Mutating a nanobody against a Rathayibacter TraR/DksA family transcriptional regulator

Target sequence: MSTSARTAHSPSEDRISAETYESDRLARRLELLEESIAEGERALRGFVDPRSGEVVPPARGGHREQVLSNLAIERALVERIRRTGPSRS

Starting nanobody (VHH) sequence: EVQLQASGGGLVQPGGSLRLSCAASGIDISKFSISWYRQAPGKQREVVATITRAGFTIYQDSVEGRFTISRDMAKNTVYLQMNSLKPEDTAVYFCNAFRPSHFGEGYWGQGTQVTVSS

Predicted structure:
Amino acid sequence: MSTSARTAHSPSEDRISAETYESDRLARRLELLEESIAEGERALRGFVDPRSGEVVPPARGGHREQVLSNLAIERALVERIRRTGPSRS
Amino acid sequence: EVQLQASGGGLVQPGGSLRLSCAASGIDISKFSISWYRQAPGKQREVVATITRAGFTIYQDSVEGRFTISRDMAKNTVYLQMNSLKPEDTAVYFCNAFRPSHFGEGYWGQGTQVTVSS
Repeated sequence: MSTSARTAHSPSEDRISAETYESDRLARRLELLEESIAEGERALRGFVDPRSGEVVPPARGGHREQVLSNLAIERALVERIRRTGPSRS
Repeated sequence: EVQLQASGGGLVQPGGSLRLSCAASGIDISKFSISWYRQAPGKQREVVATITRAGFTIYQDSVEGRFTISRDMAKNTVYLQMNSLKPEDTAVYFCNAFRPSHFGEGYWGQGTQVTVSS
């Protein structure tokens, strides 16, 4: 088992690196959330799969209800994040 | 074949705790939004807790602070830890995996009964 030598980083450098990592991680998670919202919106409209050419009809019935419920959750999350920014906790 | 196997329900006294498990096979849970729903007799099914693909958690107001949703990627399993249980938490609990990006792909587990009674 190799032991990692503890680097002589200052505490402020470690904090800056951790803050940058957290900010990048949140930005990536927000992108995933927005992509998921866009996908849900396409599911409500219907679309043609660009890879296969398959026609996907608009969501109906219980599937439509689930898409709408999921969109409501995701939209509320995006709004909270954009208004307040990353959580400090 | 996709399967979601919900378990962990039971009879418990008010103030007690239960942990529900939703073990998935045939899908990778990291690519799905996972939700716990519940349905009490004579009521509509309602969402209780969700963990999104991006790892954000959301709770129904009535359970926030008492219930915790989590996932274990190594076991491909989602949990619902339920503490401080009340009679109004009595319901059949269902897990759901949902991904709109794959043509509205959604899967439901069998329900597991939770009964909170003295």

The site is mostly helical, spanning target residues Arg29 to Ala43 and His63 to Arg80, and mixes hydrophobic side chains with polar and charged ones. Numbering is sequential along each chain, not by an antibody scheme. Every structure and effect described here is predicted by computer, not measured.

Each mutant is made from the working design, the best binder so far, and compared with it. At first that is the starting nanobody, which has no reliably predicted position on the target.

Problem: What does F98P do in the binder's CDR3 loop?

Solution: The mutant scores below the working design. Proline removes an aromatic ring and restricts the backbone, but neither version docks convincingly, so contacts cannot explain the drop.

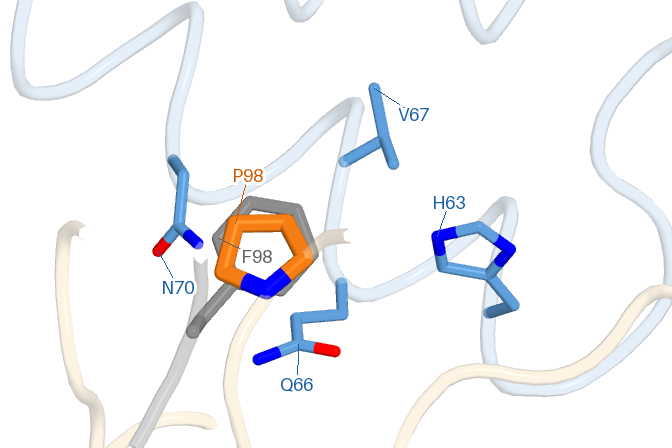
F98P near target His63, Gln66, Val67 and Asn70, with the old side chain gray, the new one orange and target residues blue. In every panel, a dashed line is a polar contact in that particular model; the description keeps to bonds found in a majority of the models.

Problem: How does T50A in CDR2 fare?

Solution: The modelled interface deteriorates. Alanine lacks threonine's hydroxyl, though with placement still uncertain, no lost partner can be identified.

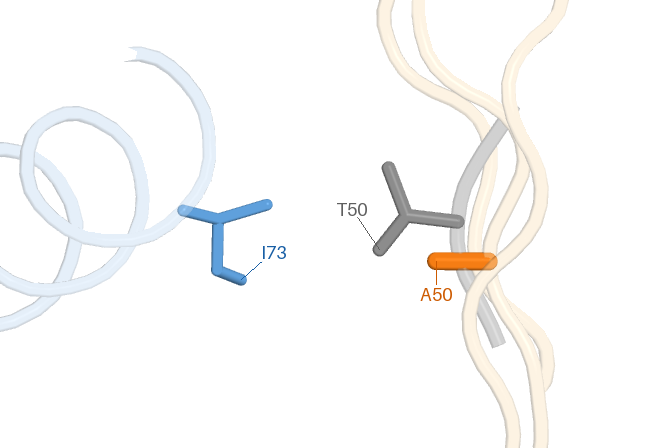
T50A with target Ile73.

Problem: What follows from R53G in CDR2 with P100E and E105R in CDR3?

Solution: This mutant scores below the working design. Charge changes at all three positions, and without a dependable model their effects cannot be separated.

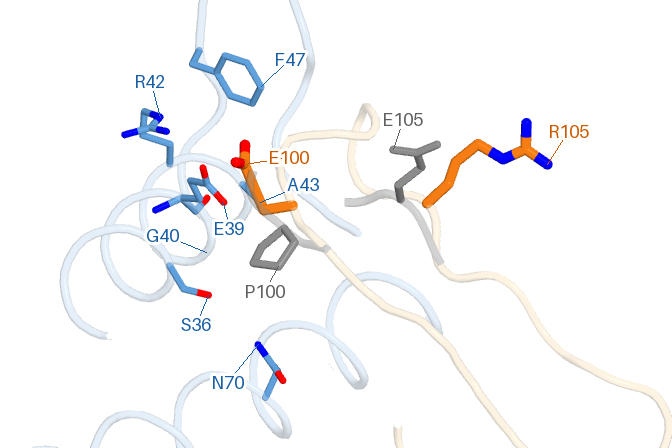
P100E and E105R with target residues including Glu39, Arg42 and Phe47.

Problem: What does N96Y do at the base of CDR3?

Solution: It scores about level and is not kept. Replacing a small amide with a large ring leaves the docking unresolved.

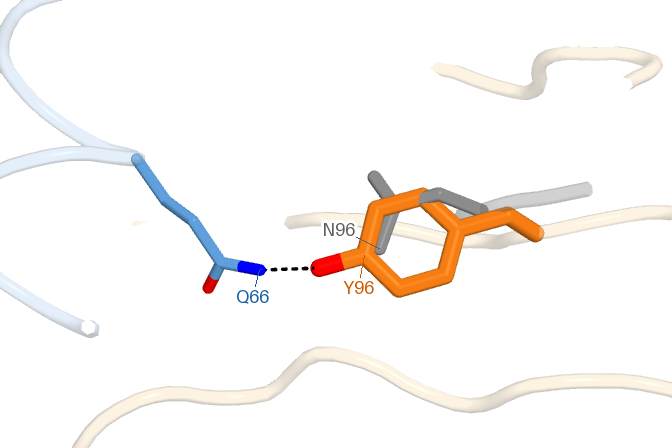
N96Y with target Gln66.

Problem: How do F98G, P100T and E105L act together in CDR3?

Solution: The modelled interface deteriorates. Gaining glycine and losing proline may loosen the loop, but there are no trustworthy contacts to confirm this.

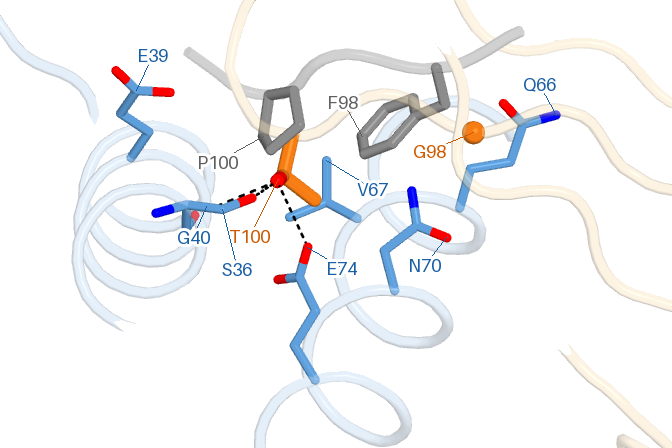
P100T and F98G with target residues including Glu39, Gln66 and Asn70.

Problem: What happens with F98N?

Solution: It scores below the working design. A polar amide offers less hydrophobic surface than phenylalanine, though the binder's position remains too uncertain to show a cause.

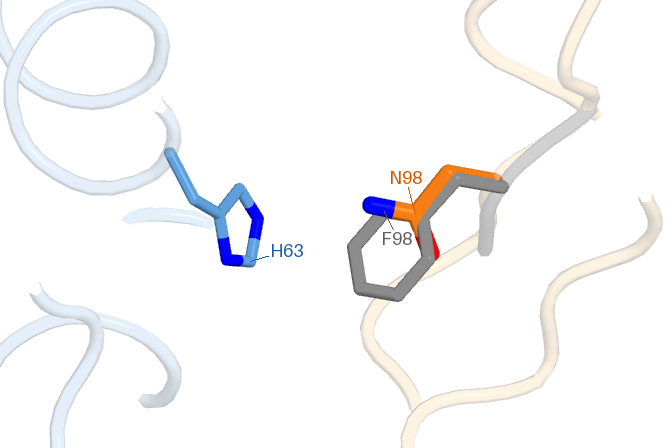
F98N with target His63, the old binder overlaid on the new pose.

Problem: What is the effect of S33G in CDR1?

Solution: The modelled interface is essentially unchanged, and the mutation is dropped. With or without serine's small side chain, the binder finds no settled placement.

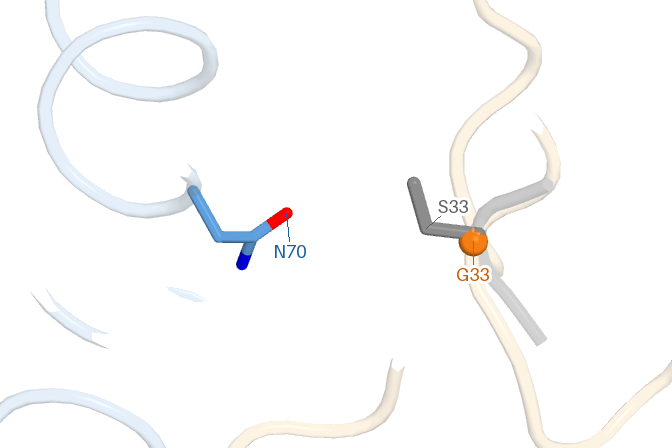
S33G with target Asn70.

Problem: How does F98I compare?

Solution: It scores below the working design, again without reliable contacts. Isoleucine is hydrophobic too, so that property alone seems insufficient here.

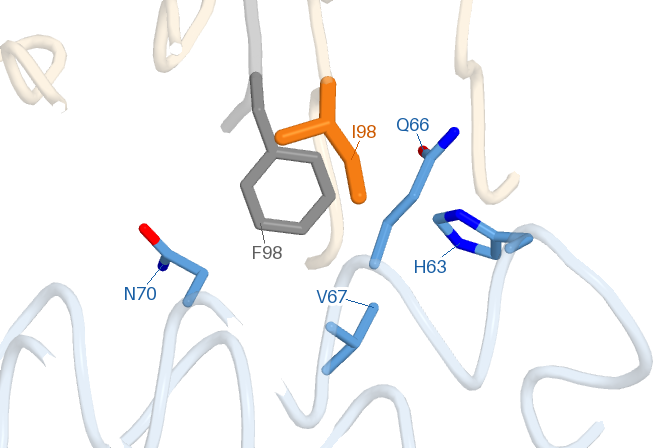
F98I with target His63, Gln66, Val67 and Asn70.

Problem: What does F56L do in CDR2?

Solution: The mutant scores about the same and is set aside. Trading an aromatic side chain for an aliphatic one does not resolve the docking.

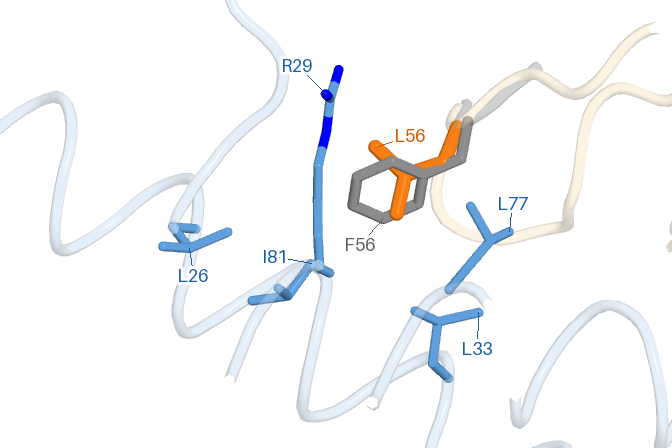
F56L with target residues including Arg29, Leu33 and Leu77.

Problem: What comes of F103P in CDR3?

Solution: The modelled interface improves, and this becomes the working design. The binder now has a defined position, yet its Pro103 makes no consistent target contact. The benefit may be indirect, from stiffening the loop or removing an awkward ring.

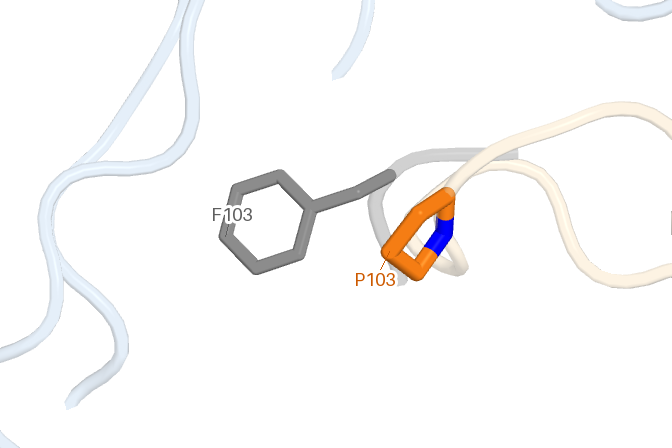
F103P, with the old binder overlaid on the new pose and no target residue near enough to draw.

Problem: How does F56E in CDR2 fare with F98L and G104H in CDR3?

Solution: The mutant scores below the working design and loses its defined position. Beforehand, binder Phe56 rests against target Arg29, Leu33, Leu77 and Ile81, binder Phe98 against Gln66, Val67 and Asn70, and binder Gly104 grazes His63. Glutamate probably suits the largely hydrophobic first patch poorly, but any of the three mutations could be responsible.

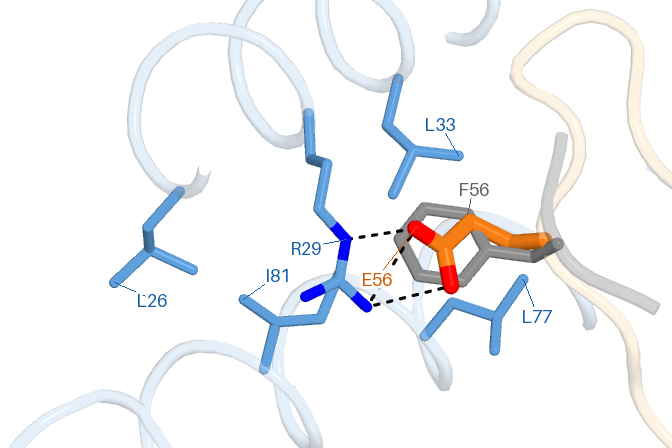
F56E with target residues including Arg29, Leu33, Leu77 and Ile81.

Problem: What about S33G, T52A and G104S, one in each CDR?

Solution: The modelled interface deteriorates sharply, and the docking becomes unreliable. The original residues make only glancing contacts: binder Ser33 with target Asn70, Thr52 with target Leu33 and Leu77, and Gly104 with target His63. These hardly explain so large a fall, which may reflect altered loop shapes.

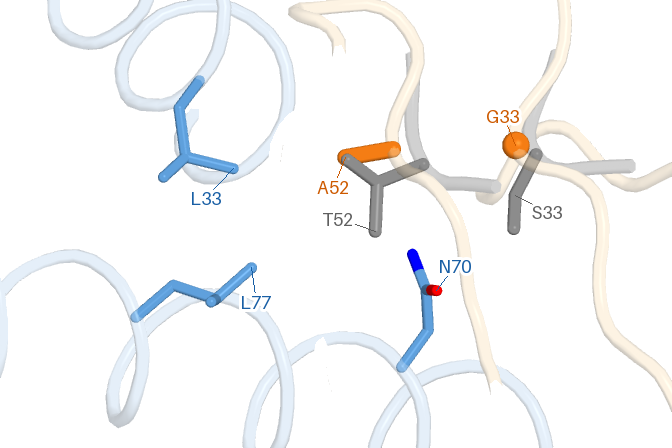
T52A and S33G with target Leu33, Asn70 and Leu77.

Problem: What does P100E do alone?

Solution: It scores far below the working design, with no dependable placement. Binder Pro100 lies against target Glu39, Gly40 and Val67, and its backbone hydrogen-bonds to His63. Glutamate would bring negative charge beside target Glu39, so repulsion is a plausible cause.

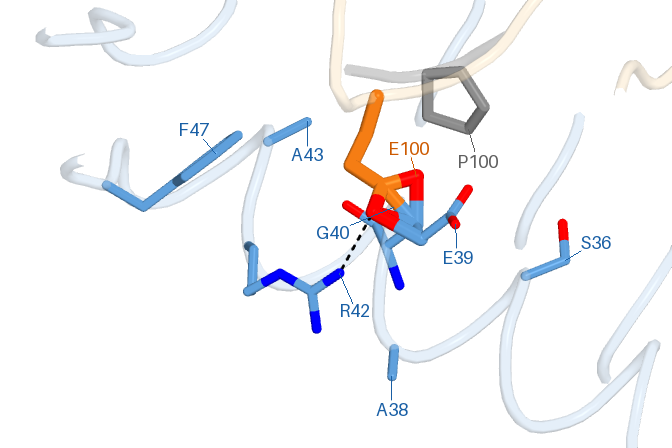
P100E with target residues including Glu39, Gly40 and Arg42.

Problem: How does F98Y fare?

Solution: The modelled interface deteriorates, and the binder's position becomes uncertain. Binder Phe98 fits against target Gln66, Val67 and Asn70, where there may be little room for tyrosine's extra hydroxyl.

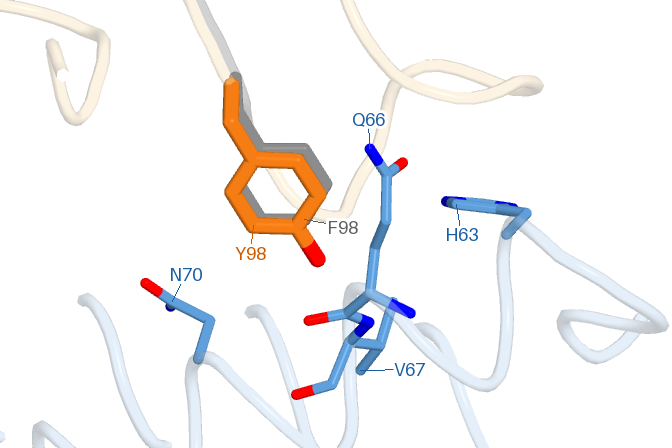
F98Y with target His63, Gln66, Val67 and Asn70.

Problem: What is the effect of S33R in CDR1?

Solution: The mutant scores far above the working design and replaces it. Where binder Ser33 only brushes target Asn70, Arg33 hydrogen-bonds to target Gln66. Elsewhere, binder Arg53 trades its contact with target Ser36 for a salt bridge to Glu35, and binder Glu105 comes against target Gln66. Arginine's long reach and hydrogen-bond donors likely suit this polar surface.

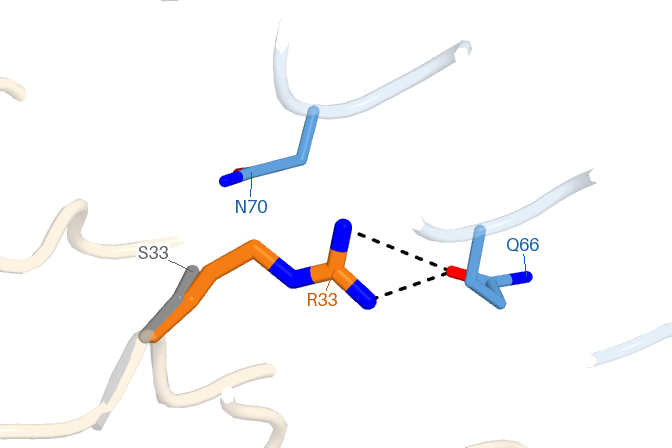
S33R with target Gln66 and Asn70.

Problem: What follows from F56I in CDR2 with F98M and P100Y in CDR3?

Solution: The modelled interface improves, and all three are carried forward. The binder shifts on the target. Its Tyr100 keeps proline's contacts with target Glu39 and Gly40 and the backbone bond to His63, while also reaching Val67, Asn70 and Glu74 and hydrogen-bonding to the last. Binder Ile56 retains target Arg29 and Leu33, exchanging Leu77 and Ile81 for Leu32. Binder Met98 keeps only target Gln66, letting go of His63, Val67 and Asn70.

Binder Arg33 leaves target Gln66 for hydrogen bonds to Ser36 and Asn70 and a salt bridge to Glu74. Binder Arg53 loses its salt bridge to target Glu35, and binder Ala54 its backbone bond to target Arg29. Flexible methionine may make room for tyrosine, but no single mutation can be credited.

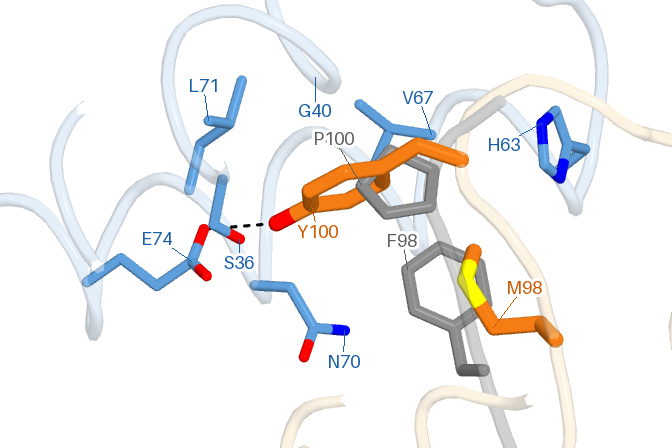
P100Y and F98M with target residues including His63, Val67, Asn70 and Glu74.

Problem: How does I56L in CDR2 combine with Y100F and P103F in CDR3?

Solution: The mutant scores far below the working design and is discarded. Binder Leu56 touches the same target residues as isoleucine. Binder Phe100, lacking the hydroxyl, loses both its hydrogen bond and its packing with target Glu74, and binder Phe103 only skims target His63, against which proline now rests. Binder Arg33 gains packing with target Asn70, but binder Ala54 and Ile58 part from target Leu32 and Ile73, respectively. The missing hydroxyl and the reversal of a helpful proline mutation are both plausible causes, neither tested alone here.

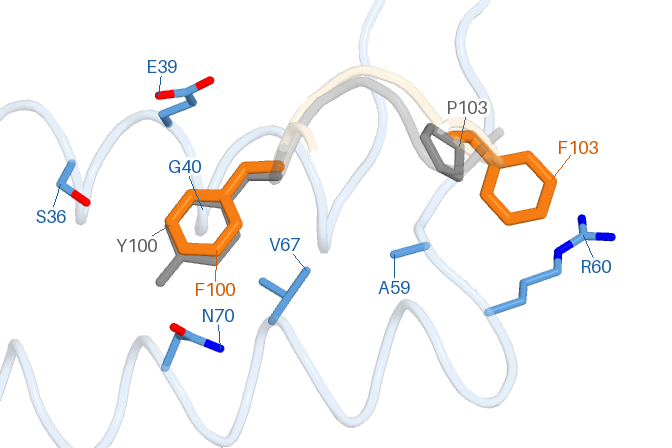
Y100F and P103F with target residues including Glu39, Val67 and Asn70.

The best design overall carries S33R, F56I, F98M, P100Y and F103P. It scores far above the start, and its interface is predicted with confidence.

Final sequence: EVQLQASGGGLVQPGGSLRLSCAASGIDISKFRISWYRQAPGKQREVVATITRAGITIYQDSVEGRFTISRDMAKNTVYLQMNSLKPEDTAVYFCNAMRYSHPGEGYWGQGTQVTVSS

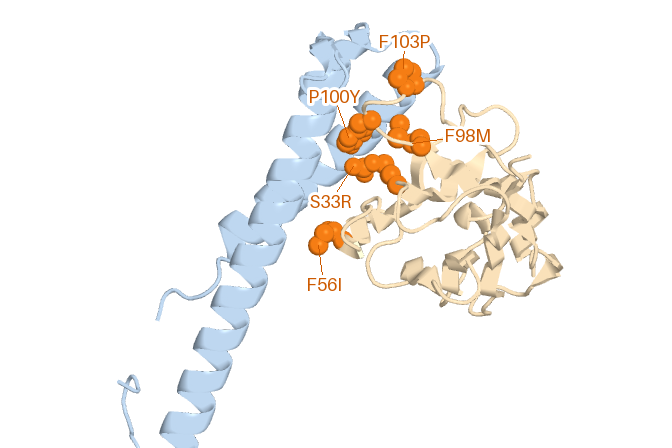
The final complex, with the target pale blue, the binder pale orange and side chains that differ from the start as orange spheres.

What does this target want from a binder? The predictions favor hydrogen-bond donors aimed at target Asn70 and Glu74. A long, positive side chain at binder position 33 reaches both, and tyrosine at 100 covers neighboring surface while bonding to Glu74. Binder Tyr37, Thr50 and Asn96 extend this network around target Gln66 and Asn70, where binder Met98 and Trp108 lean on Gln66. Binder Ser101 hydrogen-bonds to target Glu39, and framework Glu64 pairs with target Arg80.

The predictions also favor nonpolar side chains at binder positions 54, 56 and 58, covering target Leu32, Leu33, Ile73 and Leu77, and proline over phenylalanine at 103. They disfavor glutamate at 100, alanine at 50, and proline, asparagine, isoleucine or tyrosine in place of Phe98. Glutamate at 56 and loss of the Tyr100 hydroxyl also look unfavorable, although each is seen only alongside other mutations.